# Mutating a minibinder against guanylate kinase

An arginine on a loop of the target offered a binder two things: a positive charge to pair with and a long side chain to pack against. The target was guanylate kinase from an unclassified Candidatus Omnitrophota bacterium, and the binder was a 79-residue miniprotein. Nothing here was measured: the structures were predicted, and every binding outcome was inferred from them.

Target sequence: MSSGQKSQTSGHLIIFSAPSGCGKTTIVDRLLKRHPDWVRSISVTTRSPRIGEKGGGDYYFVLASAFQKMNEGGELLESARVFDHYYGTPRAFVMEHLRSGKNVILTIDVQGMKKIKSALGSEAPLMTIFVLPPSLKVLRERLEGRKTESAEDIERRISAAQDEIKAATLYDFTVMNQSIEQTVAEIESFIEKKENERGDEHHALRST

Starting binder: MKRLEKYMTAAERELFRAEEEAIRISKATGKVYAPAYEEDEDGEILPETITIEPVEDPIRAEQWRLFFAEREKEIARRR

A model of the two together, with the target as the first chain:
């Protein structure tokens, strides 16, 4: 029916990282709603599902033996152990969607971003985005207003946020989330700019 | 979403501890238990909602038993 082949143009892998409590999930969900042709990378994990979790969410739940085979066979872009469980990013899913011209969103921590950047090399275009809190004072006020955590836990989250913010300089774009709509628009503008720059490099028309 | 242990919230850590306790209860009773929880609008775990509940669907319960067995084998292998 269509001549929709995209044999020369791949999508970008777009990595989002943020300290806990910075609204990253809401931003990513909004982006996916506004761009139905983008896909979310679904991680694999060896932990069992929790009540209410079903396959097809943010995880594929696999047995530890299957995960080990995937890891040994080079089928993961990155993997890490968290307590007694393993988490990983399936290479095939990411690469197949990128080759089809779709952008792939991956939410992962700073260490996972570094591993993927190293493992991916030049195999596909990569964008990295870090979501900052408005300020540590505002982040504290937001966490205190939730009334879901103790003062000790809030201080732990603030300290962890300080450490992660130091790593923001490793990212291609940093954005402060004060307004979801403005933040989404800023992210969209950055992605479009990067896509146009790559297109210009590959498909620039020679003038005169 | 995956995080290094030091960057986890207390609620995230509590869910991993609830999994350990659910395994203990499952072994003691012969009925499979698992953690349950709710999230706020930003996807953050609400710690007051963390519970350990029986897995009522027998097909899902058998899937949990496989995960428990594989986890125990993996832990033993590290030693």
């Amino acid at each position: 029916m269509s001549s929709g082949q995209k044999s020369q143009t791949s999508g970008h892998l777009i990595i989002f990282s943020a300290p806990s409590g910075c609204g990253k999930t809401t931003i990513v969900d909004r982006l996916l709603k506004r761009h139905p042709d983008w896909v979310r990378s679904i991680s694999v994990t060896t932990r069992s599902p929790r009540i209410g979790e079903k396959g097809g969410g943010d995880y594929y739940f696999v047995l530890a033996s299957a995960f080990q085979k995937m890891n040994e066979g080079g089928e993961l872009l990155e993997s890490a152990r968290v307590f007694d469980h393993y988490y990983g990013t399936p290479r095939a899913f990411v690469m197949e969607h990128l080759r089809s011209g779709k952008n792939v969103i991956l939410t992962i921590d700073v260490q996972g971003m570094k591993k993927i950047k190293s493992a991916l090399g030049s195999e596909a275009p990569l964008m990295t985005i870090f979501v900052l809190p408005p300020s540590l004072k505002v982040l504290r006020e937001r966490l205190e207003g939730r009334k879901t955590e103790s003062a000790e836990d809030i201080e732990r989250r603030i300290s962890a946020a300080q450490d992660e913010i130091k790593a923001a300089t490793l990212y291609d774009f940093t954005v402060m989330n004060q307004s979801i709509e403005q933040t989404v628009a800023e992210i969209e503008s950055f992605i479009e700019k990067k896509e146009n720059e790559r297109g210009d490099e590959h498909h620039a028309l020679r003038s005169t | 979403m995956k995080r290094l242990e030091k960057y986890m919230t207390a609620a995230e850590r509590e869910l991993f501890r609830a999994e350990e306790e659910a395994i203990r209860i499952s072994k003691a009773t012969g009925k499979v238990y698992a953690p349950a929880y709710e999230e706020d609008e930003d996807g953050e775990i609400l710690p007051e909602t963390i519970t350990i509940e029986p897995v009522e669907d027998p097909i899902r319960a058998e899937q949990w038993r496989l995960f428990f067995a594989e986890r125990e084998k993996e832990i033993a292998r590290r030693r």

Each design was made from, and compared with, the best binder up to that point, called the parent sequence.

## 1. Positions 2, 4, 8 and 75

The mutations were K to L at position 2, L to S at 4, M to E at 8 and I to V at 75. Binder K2 had paired with target E78, while L4, M8 and I75 had touched target Q111, V82/F83 and D84, respectively. From what the model said, this set likely diminished binding greatly. No reliable pose emerged, perhaps because a salt bridge and nonpolar packing were removed together.

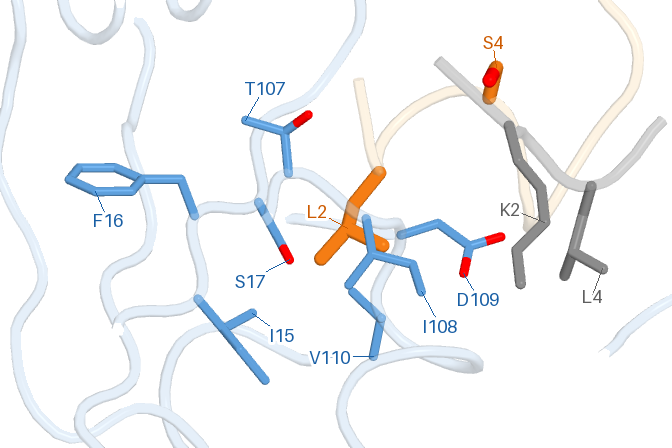
K to L at 2 and L to S at 4, overlaid on the parent pose near target T107, I108 and D109, with old side chains gray, new ones orange and target residues blue. Here and below, any dashes link polar atoms that lie close in one sampled model; only those that persist from model to model count as bonds in the text.

## 2. Positions 5, 8, 42 and 44

This design combined E to D at position 5, M to R at 8, D to L at 42 and E to D at 44. Binder E5 and M8 had touched target F83, D42 had hydrogen-bonded to target T26, and E44 had paired with target R157. The predicted binding outlook was strongly negative. The binder could not be placed with confidence, and no single mutation could be blamed.

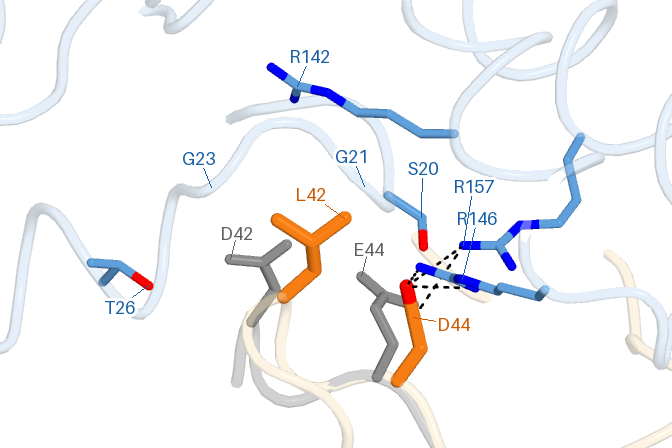
E to D at 44 and D to L at 42, near target G21, T26 and R157.

## 3. Positions 16 and 78

F to L at position 16 came with R to Q at 78. Binder F16 had rested against target V82, F83 and H85, and R78 had paired with target D84. In this variant, the binder's modelled hold was much weaker. Its placement was uncertain, possibly through loss of the aromatic ring, the salt bridge or both.

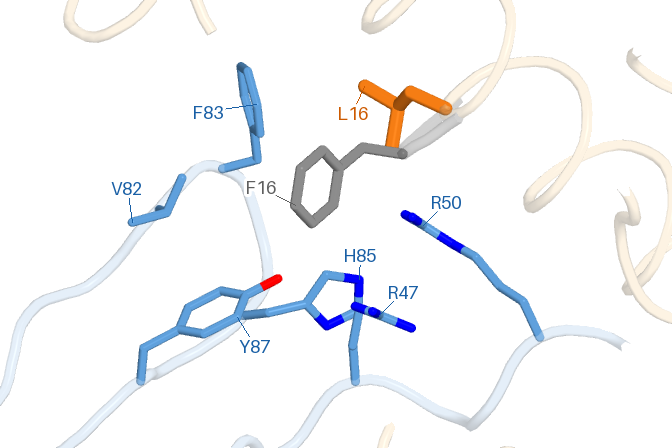
F to L at 16, beside target V82, F83, H85 and Y87.

## 4. Positions 35 and 78

P to R at position 35 accompanied R to E at 78. Binder P35 had lain against target R50, and R78 against target R81 and D84. The prediction suggested that the pair might render the binder less potent than the parent sequence. Binder R35 hydrogen-bonded to target S48, but E78 found no steady partner, plausibly because target D84 repelled it.

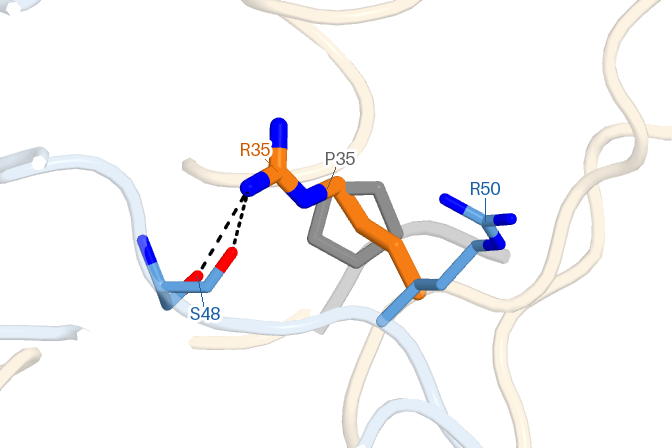
P to R at 35, with target S48 and R50.

## 5. Positions 16, 41, 60 and 78

The mutations were F to L at position 16, E to R at 41, R to K at 60 and R to N at 78. Binder F16 and R78 had met the target's V82–H85 stretch, while E41 and R60 had hydrogen-bonded to target T26 and E53, respectively. What they did, basically, was reduce predicted binding sharply. No dependable pose remained. As in design 3, both F16 and R78 were gone, hinting at a shared cause.

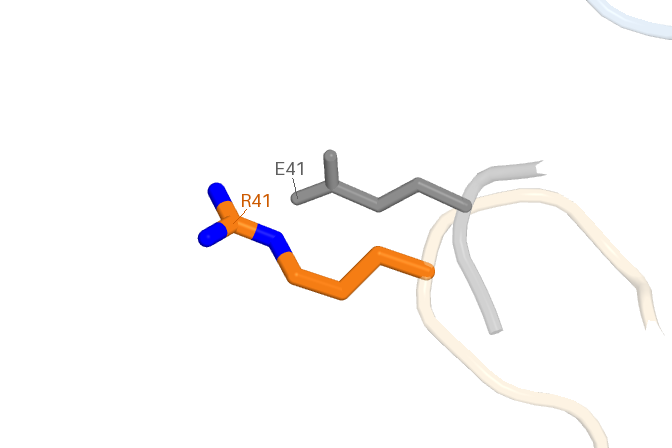
E to R at 41, overlaid on the parent pose, with no target residue near enough to draw.

## 6. Position 70

The only mutation was E to I at position 70, in the third helix. The glutamate had touched target L63 and hydrogen-bonded to the backbone and side chain of target S65. With isoleucine, the complex was expected to form far less readily. The pose became uncertain, probably because a hydrocarbon side chain could not accept those hydrogen bonds.

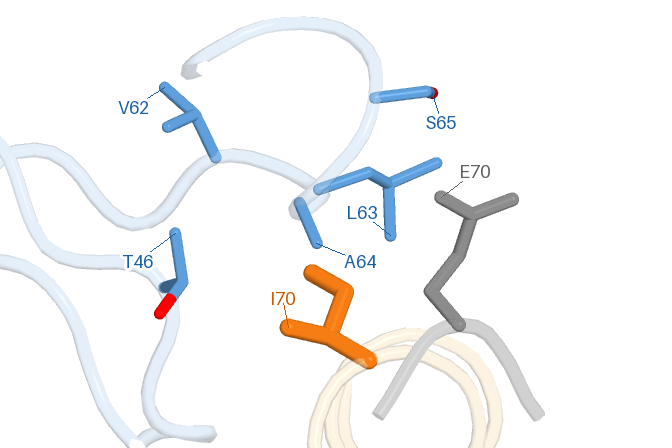
E to I at 70, overlaid on the parent pose near target L63, A64 and S65.

## 7. Position 60

R to D at position 60 reversed the charge of a third-helix residue that had hydrogen-bonded to the backbone of target E53. According to the model, this likely enhanced binding, and the design became the parent sequence. D60 itself made no steady contact, leaving the gain without a direct explanation. Elsewhere, binder F16 reached target Y87, and binder E19 and I45 gained hydrogen bonds to target S48 and R146, respectively.

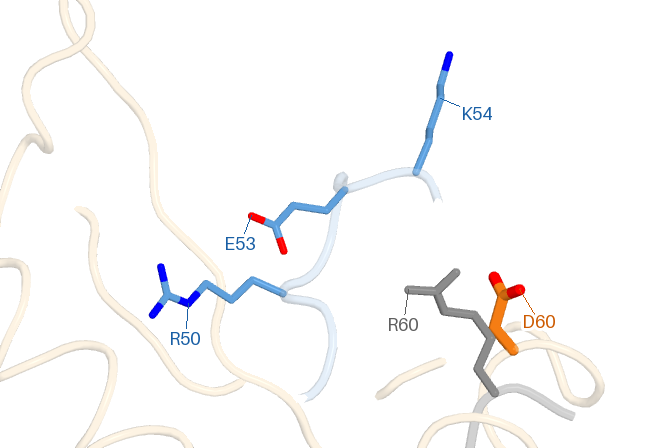
R to D at 60, with target R50, E53 and K54.

## 8. Position 67

F to Y at position 67 added a hydroxyl to a ring nestled between target loop segments T46–P49 and F61–L63. The computed outlook for binding was strongly negative. No trustworthy pose was found; this snug site may have lacked room or a partner for the hydroxyl.

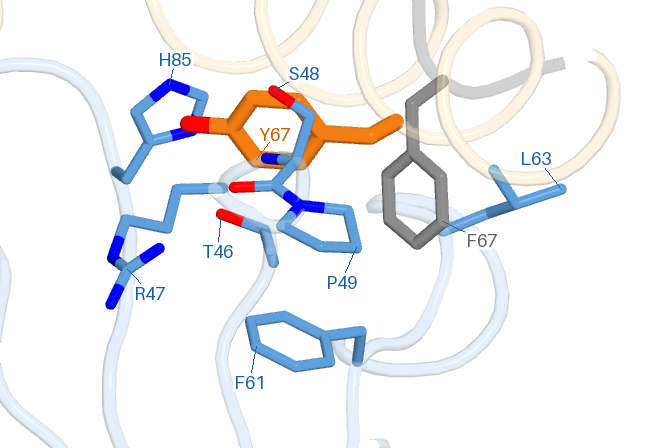
F to Y at 67, overlaid on the parent pose among target T46–P49, F61 and L63.

## 9. Positions 2, 5, 19 and 64

This design combined K to E at position 2, E to Y at 5, E to D at 19 and W to F at 64. In the parent sequence, K2 and E5 had no steady contacts, E19 hydrogen-bonded to target S48 and H85, and W64 lay against target P49 and R50. The variant's predicted hold on the target was stronger, and all four mutations were carried forward.

Binder D19 formed a salt bridge with target R50, and F64 kept the tryptophan's packing. Binder E2 touched target Y86, while Y5 met target V82 and D109 and bonded backbone to backbone with target R81. The new charge pair and first-helix contacts may both have helped.

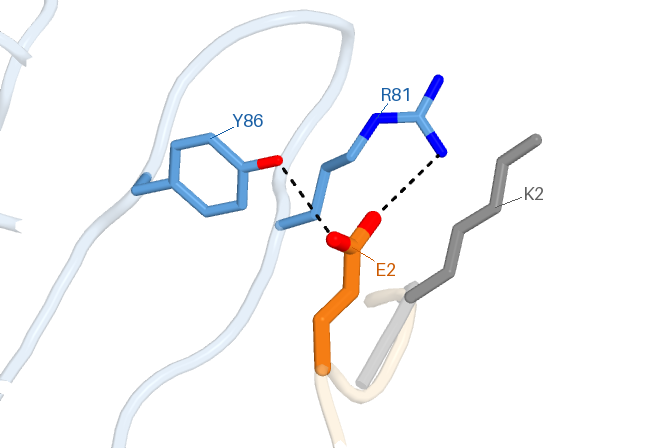
K to E at 2, near target R81 and Y86, with the old binder overlaid on the new pose.

## 10. Positions 10, 42, 67 and 71

The mutations were A to S at position 10, D to L at 42, F to R at 67 and R to K at 71. Binder A10 had touched target D153, D42 had grazed target T26, F67 had filled its site between the loops, and R71 had paired with target D84. The model suggested that these might render the binder far less potent. Binder R67 retained only target S48 and F61, and K71 lost the salt bridge. Those losses probably outweighed L42's new contact with target R142.

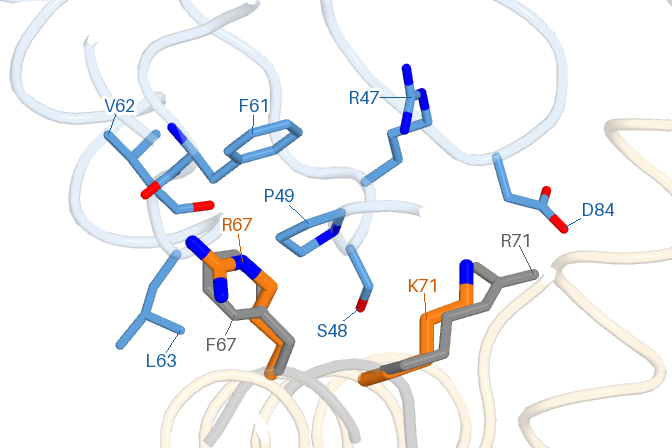
F to R at 67 and R to K at 71, with target S48, F61 and D84.

## 11. Positions 5, 15, 19 and 78

Y to F at position 5 came with L to I at 15, D to E at 19 and R to Y at 78. Binder Y5 had contacted target R81, V82 and D109, L15 and D19 had engaged target R50, and R78 had paired with target D84. In essence, the set cut predicted binding greatly. Both contacts with target R50 survived, but F5 only brushed target R156 and Y78 had no lasting partner, so the damage may have arisen at those two positions.

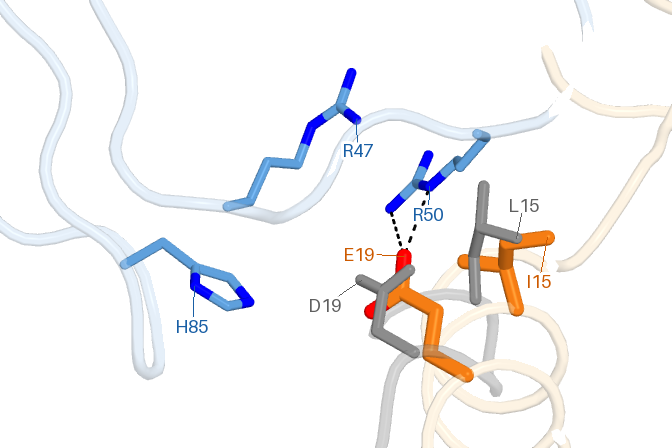
D to E at 19 and L to I at 15, with target R47, R50 and H85.

## 12. Positions 8 and 44

M to Q at position 8 and E to K at 44 both fell in binder loops. M8 had touched target V82 and F83, while E44 had hydrogen-bonded to target G21 and paired with target R157. After these mutations, the complex was expected to form much less readily. Binder Q8 kept only target F83, and K44 sat near target R146 and R157, where repulsion between positive charges was a likely cost.

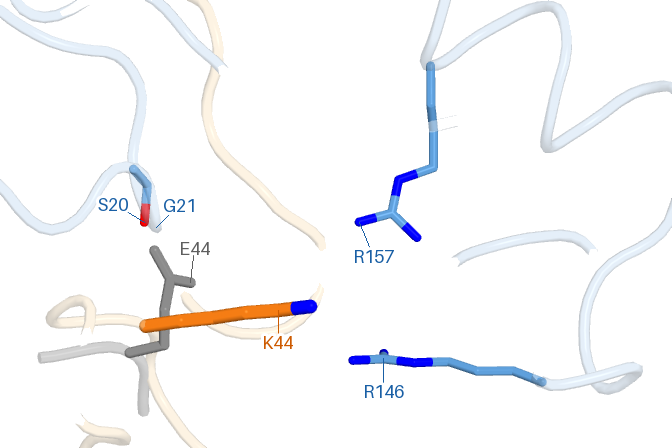
E to K at 44, with target S20, G21, R146 and R157.

## 13. Positions 15 and 67

L to M at position 15 accompanied F to V at 67. Binder L15 had leaned on target R50, and F67 had spanned target R47–P49 and F61–L63. By the model's account, the pair likely diminished binding. M15 preserved its contact, but V67 reached only target P49, suggesting that valine was too small for the site.

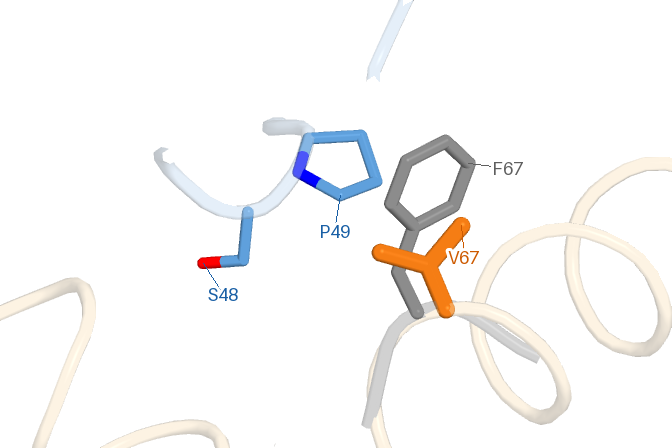
F to V at 67, near target S48 and P49, with the old binder overlaid on the new pose.

## 14. Positions 3 and 9

The mutations were R to Q at position 3 and T to W at 9. In the parent sequence, R3 formed salt bridges with target E78 and D109, and T9 touched target R157. The modelled binding outlook was negative. The pose shifted, with Q3 keeping only target Q111 and W9 meeting target S20 and R157. Either the lost charge or the added bulk could have been responsible.

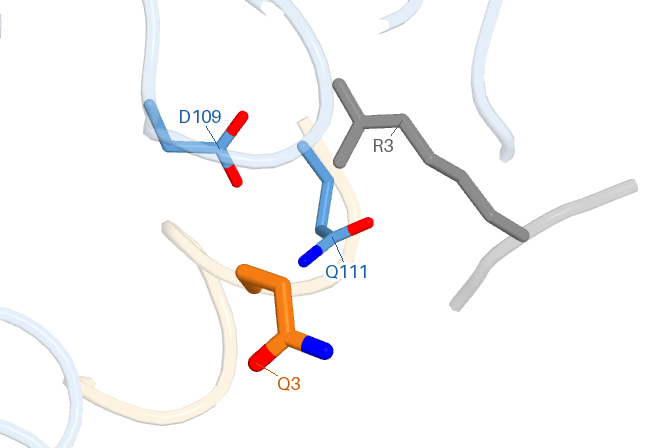
R to Q at 3, near target D109 and Q111, with the old binder overlaid on the new pose.

## 15. Positions 60 and 74

D to Q at position 60 came with E to D at 74. Binder D60 had lacked a steady contact, and E74 had only skimmed target D84. In this variant, the computed hold on the target was stronger, and both mutations were kept. Q60 hydrogen-bonded to the backbone of target E53, while D74 touched target L63 and hydrogen-bonded to target S65. Either or both may have secured the third helix.

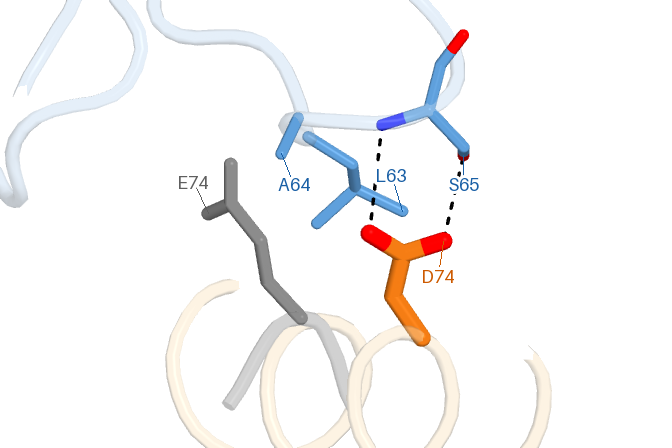
E to D at 74, near target L63, A64 and S65, with the old binder overlaid on the new pose.

## What the predictions favored

Design 15 was the best overall, with predicted binding far better than at the start. Its net mutations were K to E at 2, E to Y at 5, E to D at 19, R to Q at 60, W to F at 64 and E to D at 74.

Final binder: MERLYKYMTAAERELFRADEEAIRISKATGKVYAPAYEEDEDGEILPETITIEPVEDPIQAEQFRLFFAEREKDIARRR

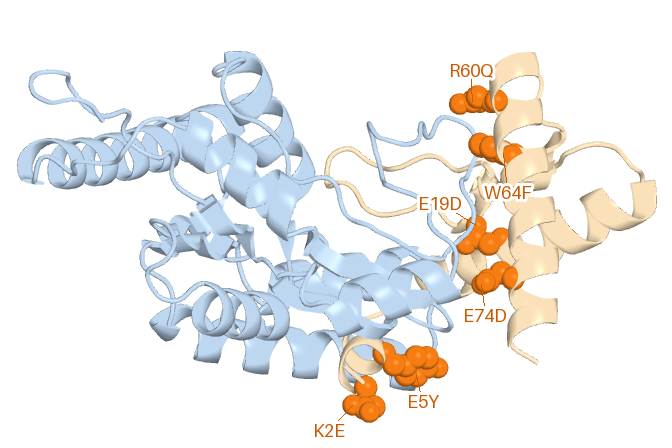
The whole final complex, with the target pale blue, the binder pale orange and side chains that differ from the start as orange spheres.

The predictions favored surrounding the target's loop arginine, R50, with nonpolar binder residues (L15, P35 and F64) and an acid at position 19. They also favored phenylalanine at 67 between the target loops and, on evidence from combined mutations only, hydrophobic M8 and aromatic F16 against target V82 and F83.

The preferred polar anchors were binder E44 by target G21 and R157, and binder E70 and D74 near target L63 and S65. Position 60 accepted an acid or an amide, and first-helix contacts varied too much to set firm rules.

The clearest things to avoid, each tested alone, were tyrosine at 67 and isoleucine at 70. Combined mutations also argued against a small or charged residue at 67, a positive charge at 44, and replacing M8, F16 or the arginines at 71 and 78.